Client: My target is a DUF6985 domain-containing protein from the PVC group: MSTDTNFLTHPPFRPMRWDADGNWDGYMELASKGMVGLTVTPLDPEVSRTPSPAQGAAYTFQLDNSPRILESILTALLPHYQEMRPKYRDFLGAEFESLMPAVRSAGELASHIDLRQVYIHPWVKDGCAYVGWLFGCTWDAEHGLGAMLHRDRVVEIGSADVSFAWAPKEADAR

The starting design is a 77-residue minibinder: MINKYKKLYNSVKEYEDDDDEEIREAMKELKEIADELDEMGFDINNADYEGWQAYPEFLNVYYKVDMLVMLKEYEEQ

The two are predicted to dock like this:
Amino acid sequence: MSTDTNFLTHPPFRPMRWDADGNWDGYMELASKGMVGLTVTPLDPEVSRTPSPAQGAAYTFQLDNSPRILESILTALLPHYQEMRPKYRDFLGAEFESLMPAVRSAGELASHIDLRQVYIHPWVKDGCAYVGWLFGCTWDAEHGLGAMLHRDRVVEIGSADVSFAWAPKEADAR
Amino acid sequence: MINKYKKLYNSVKEYEDDDDEEIREAMKELKEIADELDEMGFDINNADYEGWQAYPEFLNVYYKVDMLVMLKEYEEQ
Repeated sequence: MSTDTNFLTHPPFRPMRWDADGNWDGYMELASKGMVGLTVTPLDPEVSRTPSPAQGAAYTFQLDNSPRILESILTALLPHYQEMRPKYRDFLGAEFESLMPAVRSAGELASHIDLRQVYIHPWVKDGCAYVGWLFGCTWDAEHGLGAMLHRDRVVEIGSADVSFAWAPKEADAR
Repeated sequence: MINKYKKLYNSVKEYEDDDDEEIREAMKELKEIADELDEMGFDINNADYEGWQAYPEFLNVYYKVDMLVMLKEYEEQ
């Protein structure tokens, strides 16, 4: 590399590139989706840029369990989706029924979301880092869809910024 | 984090004739997707992440190309 500090070679991670915003940026392949973007944020890059063992554990958990994680997200999404759906009718207009159909089960939502990015955060609980999943969704291109996770537990679901925001994670930390 | 203002297809066009066969194969796939959309009137040369969000098939192949380029840069250090 032009500098060794620009690439991470640290198992279990595949090579990643250091970005200007202070994160490791790379890719991972998940059984539930295929190729997605990966961001790993070190706790204190002035001390060390190396991901923690808890971030390694979180990374491996995604690789091993992505279908189960997606199922948990879809289950948590269903009541949220049904509550928000009436609010989108005027916004989506003629496209409402195709972009945001009435559904009876969580599985029916799978074709309307698309996983784009996984964020492995520096915050840790019980030896495993918190992880954000960022999705595109057919009903809201501007705000997207995000989930904050600890292992296969959905901590919060909402717009895309839930996947990378600070404040909801503090609420879980008790 | 994806740079939301990056012109995605334009940023990888130079790899169409790369000396790595795997990169060329991924770029051929990407070009086929982009050319089809260009025929439909989509501005493939200036679209950024927001513009490409409606086309997950493009994004999937774009991510593969960018990953292969990054790995090649890593191996060449």

Where do they meet?

Consultant: Mostly along the binder's third helix. Its Gln53, Pro56 and Leu59 meet target Asp114 and Arg116, its Tyr63, Asp66 and Met67 gather around target Tyr27, and its Tyr74 rests on target Phe7, Thr9 and Pro15. These structures and the effects of every edit are computed, not measured.

Client: How would you classify Gln77Ala: affinity-enhancing, affinity-reducing or neutral?

Consultant: Affinity-reducing, by prediction. The binder's terminal glutamine only brushes target Thr3, Asp4 and Phe7, and alanine makes no lasting contact. Binder Met1 also loses its backbone hydrogen bond to target Asp25, though it gains contact with target Phe164, and binder Tyr63 leaves target Met35. The cost may be partly indirect.

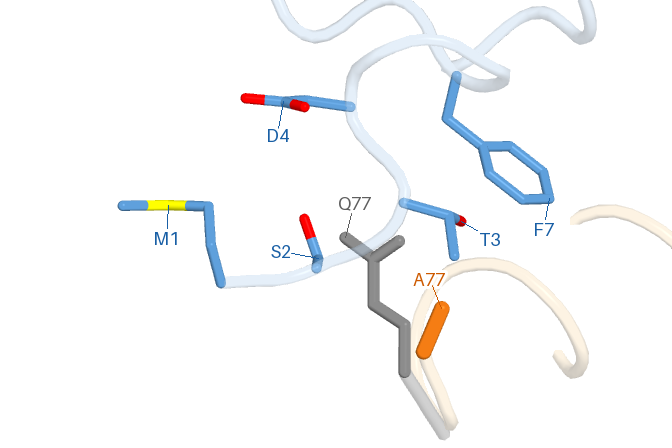
Gln77Ala near target Thr3, Asp4 and Phe7, with the old side chain gray, the new one orange and target residues blue. In every panel, a dashed line is a polar contact in that particular model; some don't hold up in repeat predictions, and the text doesn't count them.

Client: Is Met1His together with Tyr63Trp expected to increase affinity?

Consultant: No; a large decrease is expected. In the parent sequence, Met1 bonds to target Asp25 and Tyr63 lies against target Tyr27, Met35 and Val36. The mutant cannot be placed reliably on the target. Tryptophan may be too bulky there, but neither edit can be blamed alone.

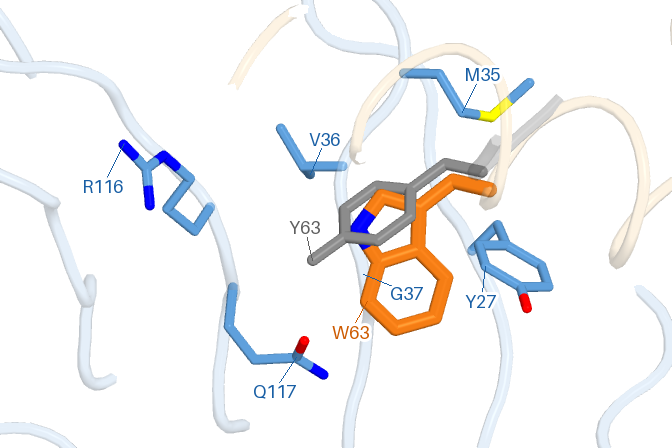
Tyr63Trp with target Tyr27, Met35 and Val36.

Client: Is Tyr74Phe harmful or helpful to the complex?

Consultant: Neither; it is predicted to be roughly neutral, so Tyr74 stays. Phenylalanine covers target Phe7, Thr9 and Pro15 just as tyrosine does, which suggests that the ring does the work and the hydroxyl adds little.

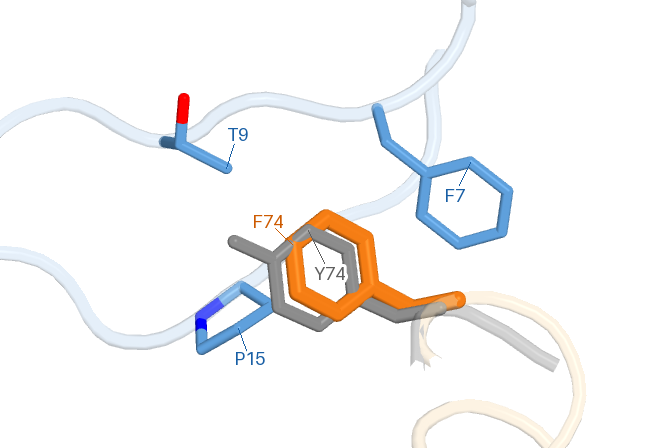
Tyr74Phe with target Phe7, Thr9 and Pro15.

Client: How does Leu59Asp classify?

Consultant: As strongly affinity-reducing in the prediction. Leucine lies along target Arg116, whereas aspartate puts a negative charge beside target Asp114. The binder shifts, and its Gln53 loses its hydrogen bonding to target Arg116. An acid might look attractive near arginine, but repulsion and lost nonpolar contact probably outweigh that.

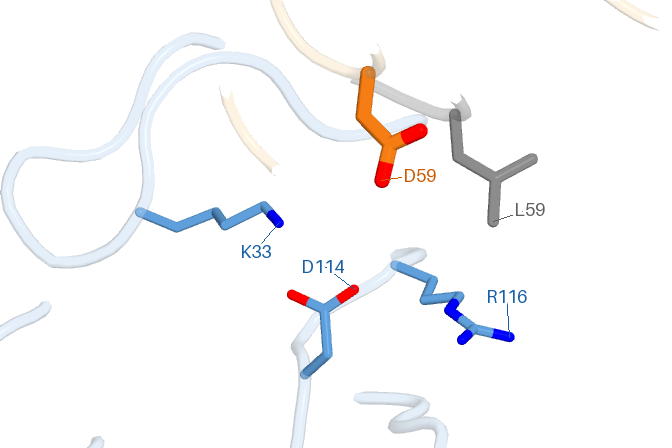
Leu59Asp with target Lys33, Asp114 and Arg116.

Client: Should I expect higher affinity from Tyr63Ser?

Consultant: No; little change is expected, and the edit is not kept. Serine still touches target Tyr27 but gives up target Met35 and Val36, while binder Ile2 picks up target Gln117. Apparently this position can do without an aromatic ring.

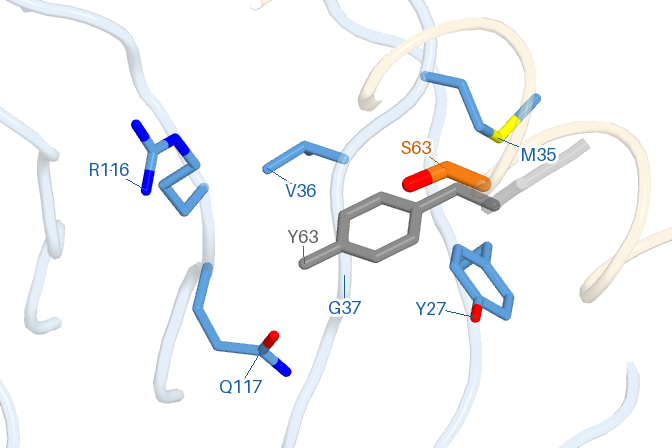
Tyr63Ser with target Tyr27, Met35 and Val36.

Client: Does Tyr49Phe help or harm?

Consultant: It is predicted to help, and it joins the parent sequence. Tyrosine, early in the third helix, only grazes target Arg116. Phenylalanine settles against target Leu134 and Gly144, plausibly because a ring without a hydroxyl is easier to bury. Binder Lys4 gains a hydrogen bond to target Gln117 and binder Glu50 reaches target Ala141, although the backbone bonds to target Asp25 and Arg116 from binder Met1 and Gln53 disappear.

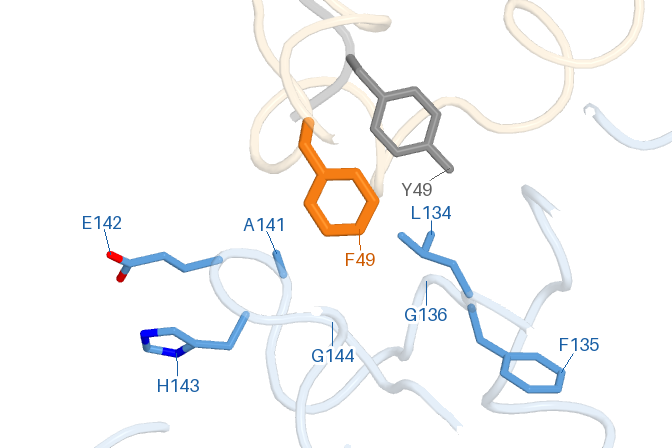
Tyr49Phe with target Leu134 and Gly144, the old binder overlaid on the new pose.

Client: Which class does the mutant with Pro56Lys and Asp66Ser fall into?

Consultant: Affinity-reducing, by a large predicted margin. Binder Pro56 only skims target Asp114 and Arg116 in the parent sequence, but binder Asp66 forms a salt bridge with target Arg17 and a hydrogen bond with target Tyr27. The mutant has no dependable binding pose. Losing the acid is a plausible cause, though this pair cannot separate the edits.

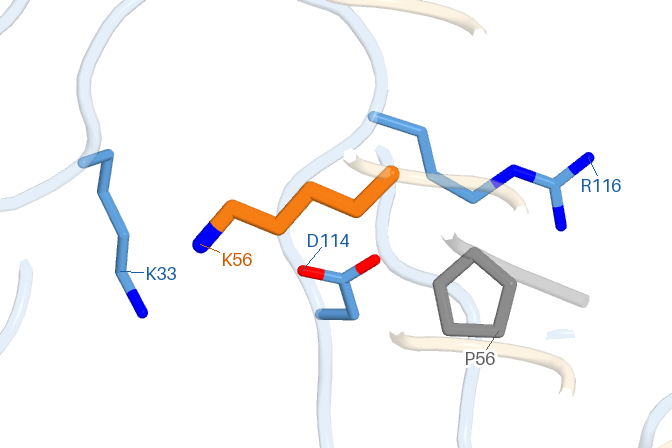
Pro56Lys with target Lys33, Asp114 and Arg116.

Client: Is Asp66Glu expected to raise affinity?

Consultant: No; about the same affinity is expected, so Asp66 remains. The longer acid keeps the hydrogen bond and packing with target Tyr27 but loses the salt bridge to target Arg17. The binder moves, bringing its Phe49 onto target His112 and Thr138. The salt bridge therefore seems dispensable, or is offset by the new contacts.

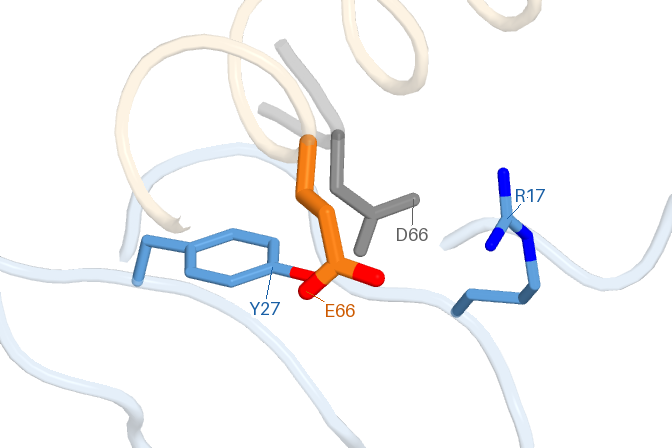
Asp66Glu with target Arg17 and Tyr27.

Client: Are Phe49Ala and Met67Leu together helpful or harmful?

Consultant: Very harmful, as modelled. Binder Ala49 touches target Glu142 in place of Leu134 and Gly144, and the pose changes. Binder Leu67 retains methionine's contacts with target Tyr27 and Met35. That makes the missing ring the likelier cause, without clearing the leucine.

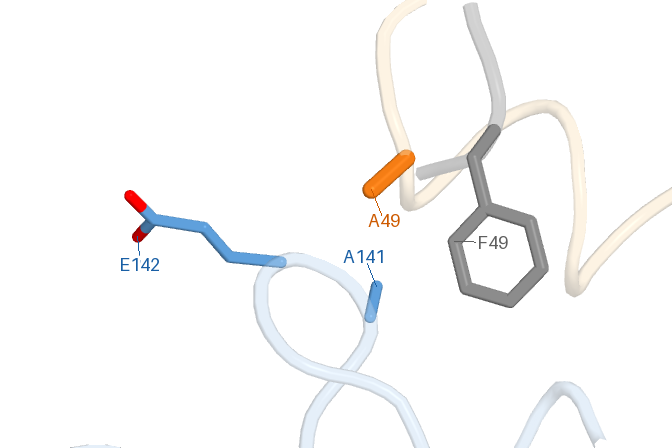
Phe49Ala with target Ala141 and Glu142, the old binder overlaid on the new pose.

Client: How would you class Ile2Gln?

Consultant: Neutral for predicted affinity, and it is not carried forward. Isoleucine, in the binder's opening loop, touches target Phe164, while glutamine finds no stable partner. The binder resettles with its Phe49 against target Leu99, His112 and Thr138, so the loop contact appears expendable.

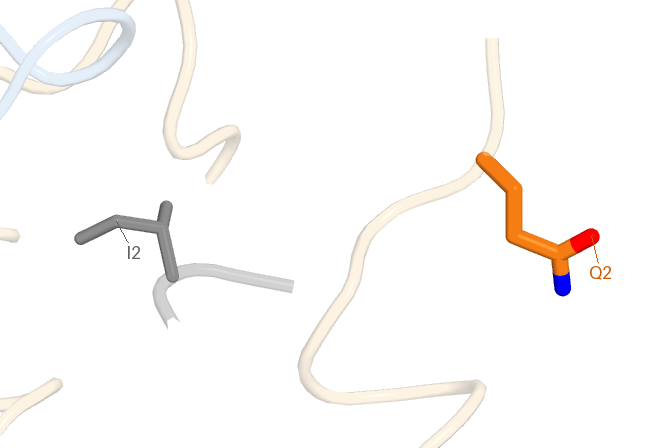
Ile2Gln, with the old binder overlaid on the new pose and no target residue close enough to show.

Client: Would Asp48Thr with Tyr63Arg be expected to increase affinity?

Consultant: Yes, an increase is expected, and both enter the parent sequence. In the loop before the third helix, binder Asp48 has no regular partner, whereas threonine rests against target Glu95, where a neutral residue should be more comfortable than an acid. Binder Arg63 keeps tyrosine's contacts with target Tyr27, Met35 and Val36, and hydrogen-bonds to the backbone of target Met35 instead of Arg116, despite the nearby positive charge of target Lys33. The pose shifts too, placing binder Phe49 on target His112 and Thr138, and binder Trp52 on target Ile113. The credit belongs to the pair.

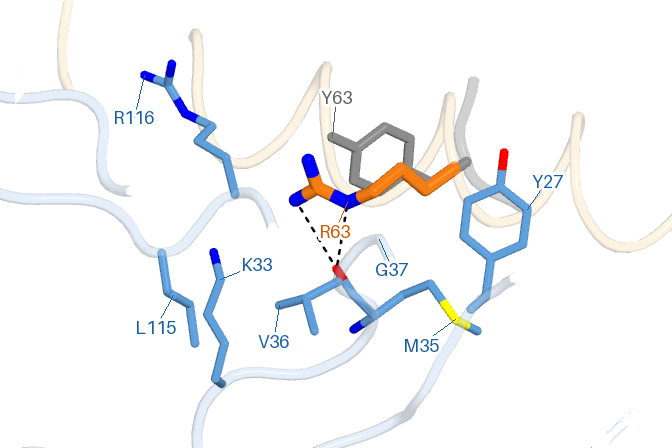
Tyr63Arg with target Tyr27, Lys33, Met35 and Val36.

Client: Is Trp52Phe harmful or helpful?

Consultant: The prediction is that it is very harmful. Binder Trp52 spans target His112, Ile113, Asp114, Cys137 and Thr138, and phenylalanine holds none of them steadily. The binder moves, and its Phe49 loses target His112 and Thr138 as well. The smaller ring probably cannot bridge this surface.

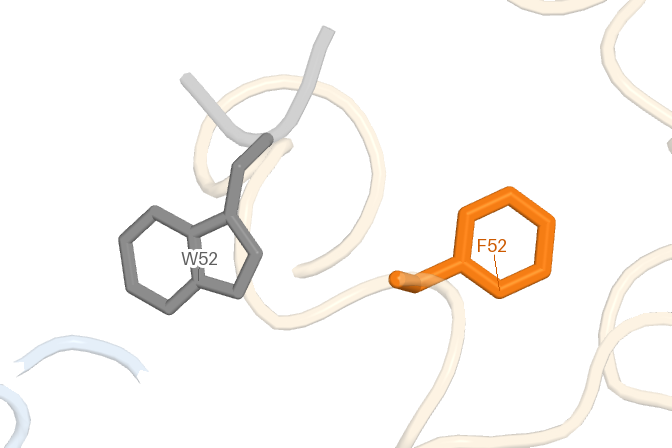
Trp52Phe, with the old binder overlaid on the new pose and no target residue close enough to show.

Client: Is Phe49Thr enhancing, reducing or neutral?

Consultant: It reduces predicted affinity. Threonine trades the ring's packing against target His112 and Thr138 for a hydrogen bond to target Ser98. Even with binder Asp66 regaining its salt bridge to target Arg17, polar contacts seem a poor substitute for the ring.

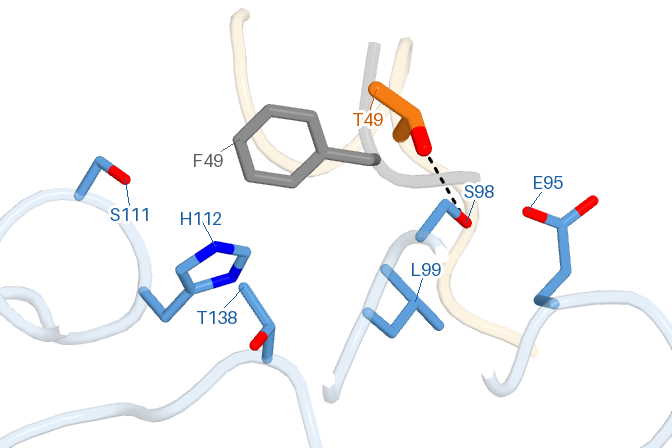
Phe49Thr with target Ser98, His112 and Thr138.

Client: Is a gain in affinity expected from Gln77Tyr?

Consultant: No; a large loss is expected. Both side chains touch target Phe7. Farther away, binder Arg63 switches its hydrogen bond from the backbone of target Met35 to that of Arg116, but the contacts do not clearly explain so large a drop.

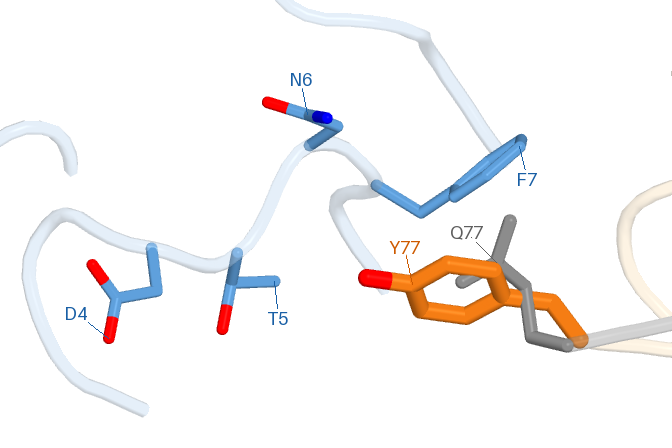
Gln77Tyr with target Thr5 and Phe7.

Client: Would Tyr74Pro help or harm the complex?

Consultant: It is predicted to do considerable harm. Proline keeps target Phe7 but loses tyrosine's contacts with target Thr9 and Pro15. It also lacks the backbone hydrogen used in helical bonding, so it may distort the end of the helix.

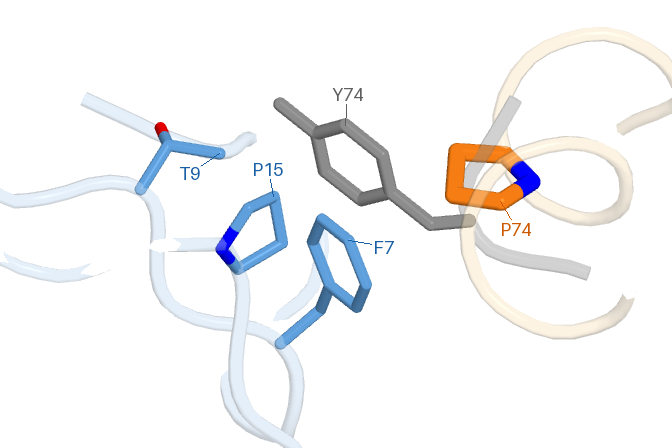
Tyr74Pro with target Phe7, Thr9 and Pro15.

Client: What is the classification for Arg63Leu?

Consultant: Affinity-reducing, as computed. Leucine still lies against target Tyr27, Met35 and Val36 and removes the like charge near target Lys33, but its side chain cannot bond to the backbone of target Met35. The binder shifts, and its Phe49 and Trp52 lose contacts. Arginine's hydrogen bond may help hold this particular pose, though serine is tolerated in the starting design.

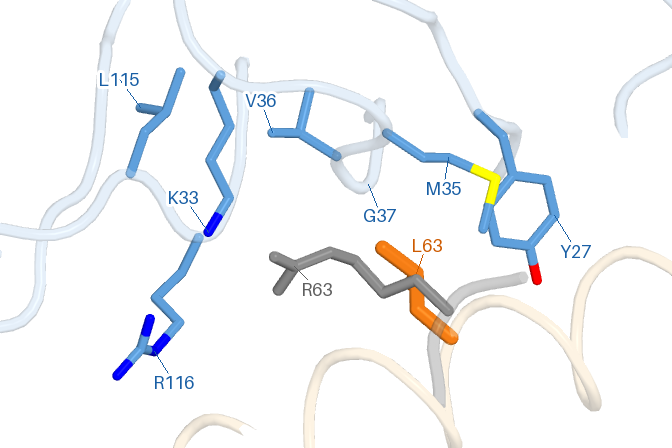
Arg63Leu with target Tyr27, Lys33, Met35 and Val36.

Client: Is Pro56Lys alone expected to increase affinity?

Consultant: Yes, an increase is expected, and the edit is kept. Lysine touches target Asp114 as proline does, while binder Ile44 gains target Ala141 and binder Arg63 loses its packing with target Met35 but retains the hydrogen bond. A positive charge near an acid and a residue better suited to a helix could both contribute, although no salt bridge appears. This points to Asp66Ser as the trouble in the earlier pair, with the caution that the parent sequence differs.

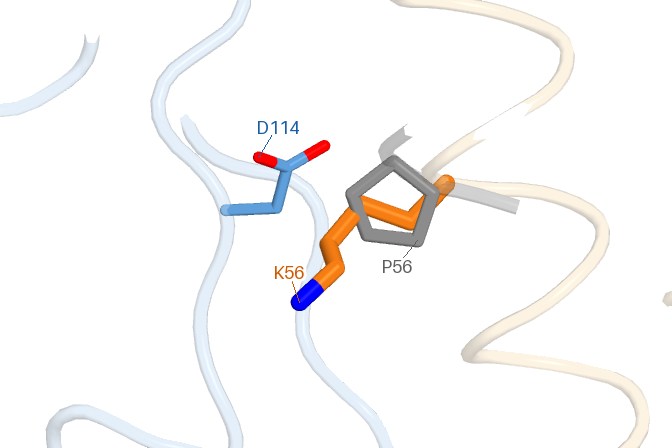
Pro56Lys with target Asp114.

Client: Which design comes out best overall?

Consultant: The one carrying Asp48Thr, Tyr49Phe, Pro56Lys and Tyr63Arg. It is predicted to bind far better than the start, with a confidently modelled interface. Its sequence is: MINKYKKLYNSVKEYEDDDDEEIREAMKELKEIADELDEMGFDINNATFEGWQAYKEFLNVYRKVDMLVMLKEYEEQ

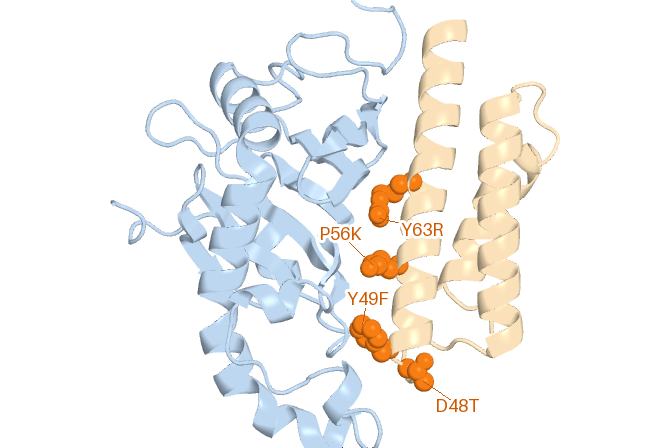
The final complex, with the target pale blue, the binder pale orange and side chains that differ from the start as orange spheres.

Client: So what does this target want from a binder?

Consultant: The predictions favor a helix with aromatic anchors at both ends. At one end, binder Phe49 covers target Leu99, His112 and Thr138, and binder Trp52 supplies a broad ring reaching target Ile113 and Cys137. At the other, binder position 74 takes tyrosine or phenylalanine against target Phe7 and Pro15.

Between them, they favor lysine at binder position 56 beside target Asp114, leucine at 59 along target Arg116, and either acid at 66 to hydrogen-bond with target Tyr27. Arginine at 63, bonding to the backbone of target Met35, does better than leucine, and is favored in combination with threonine at 48 next to target Glu95.

They disfavor smaller side chains at binder positions 49 and 52, aspartate at 59 and proline at 74. The binder's terminal glutamine is also best kept, since both alanine and tyrosine lower the predicted affinity.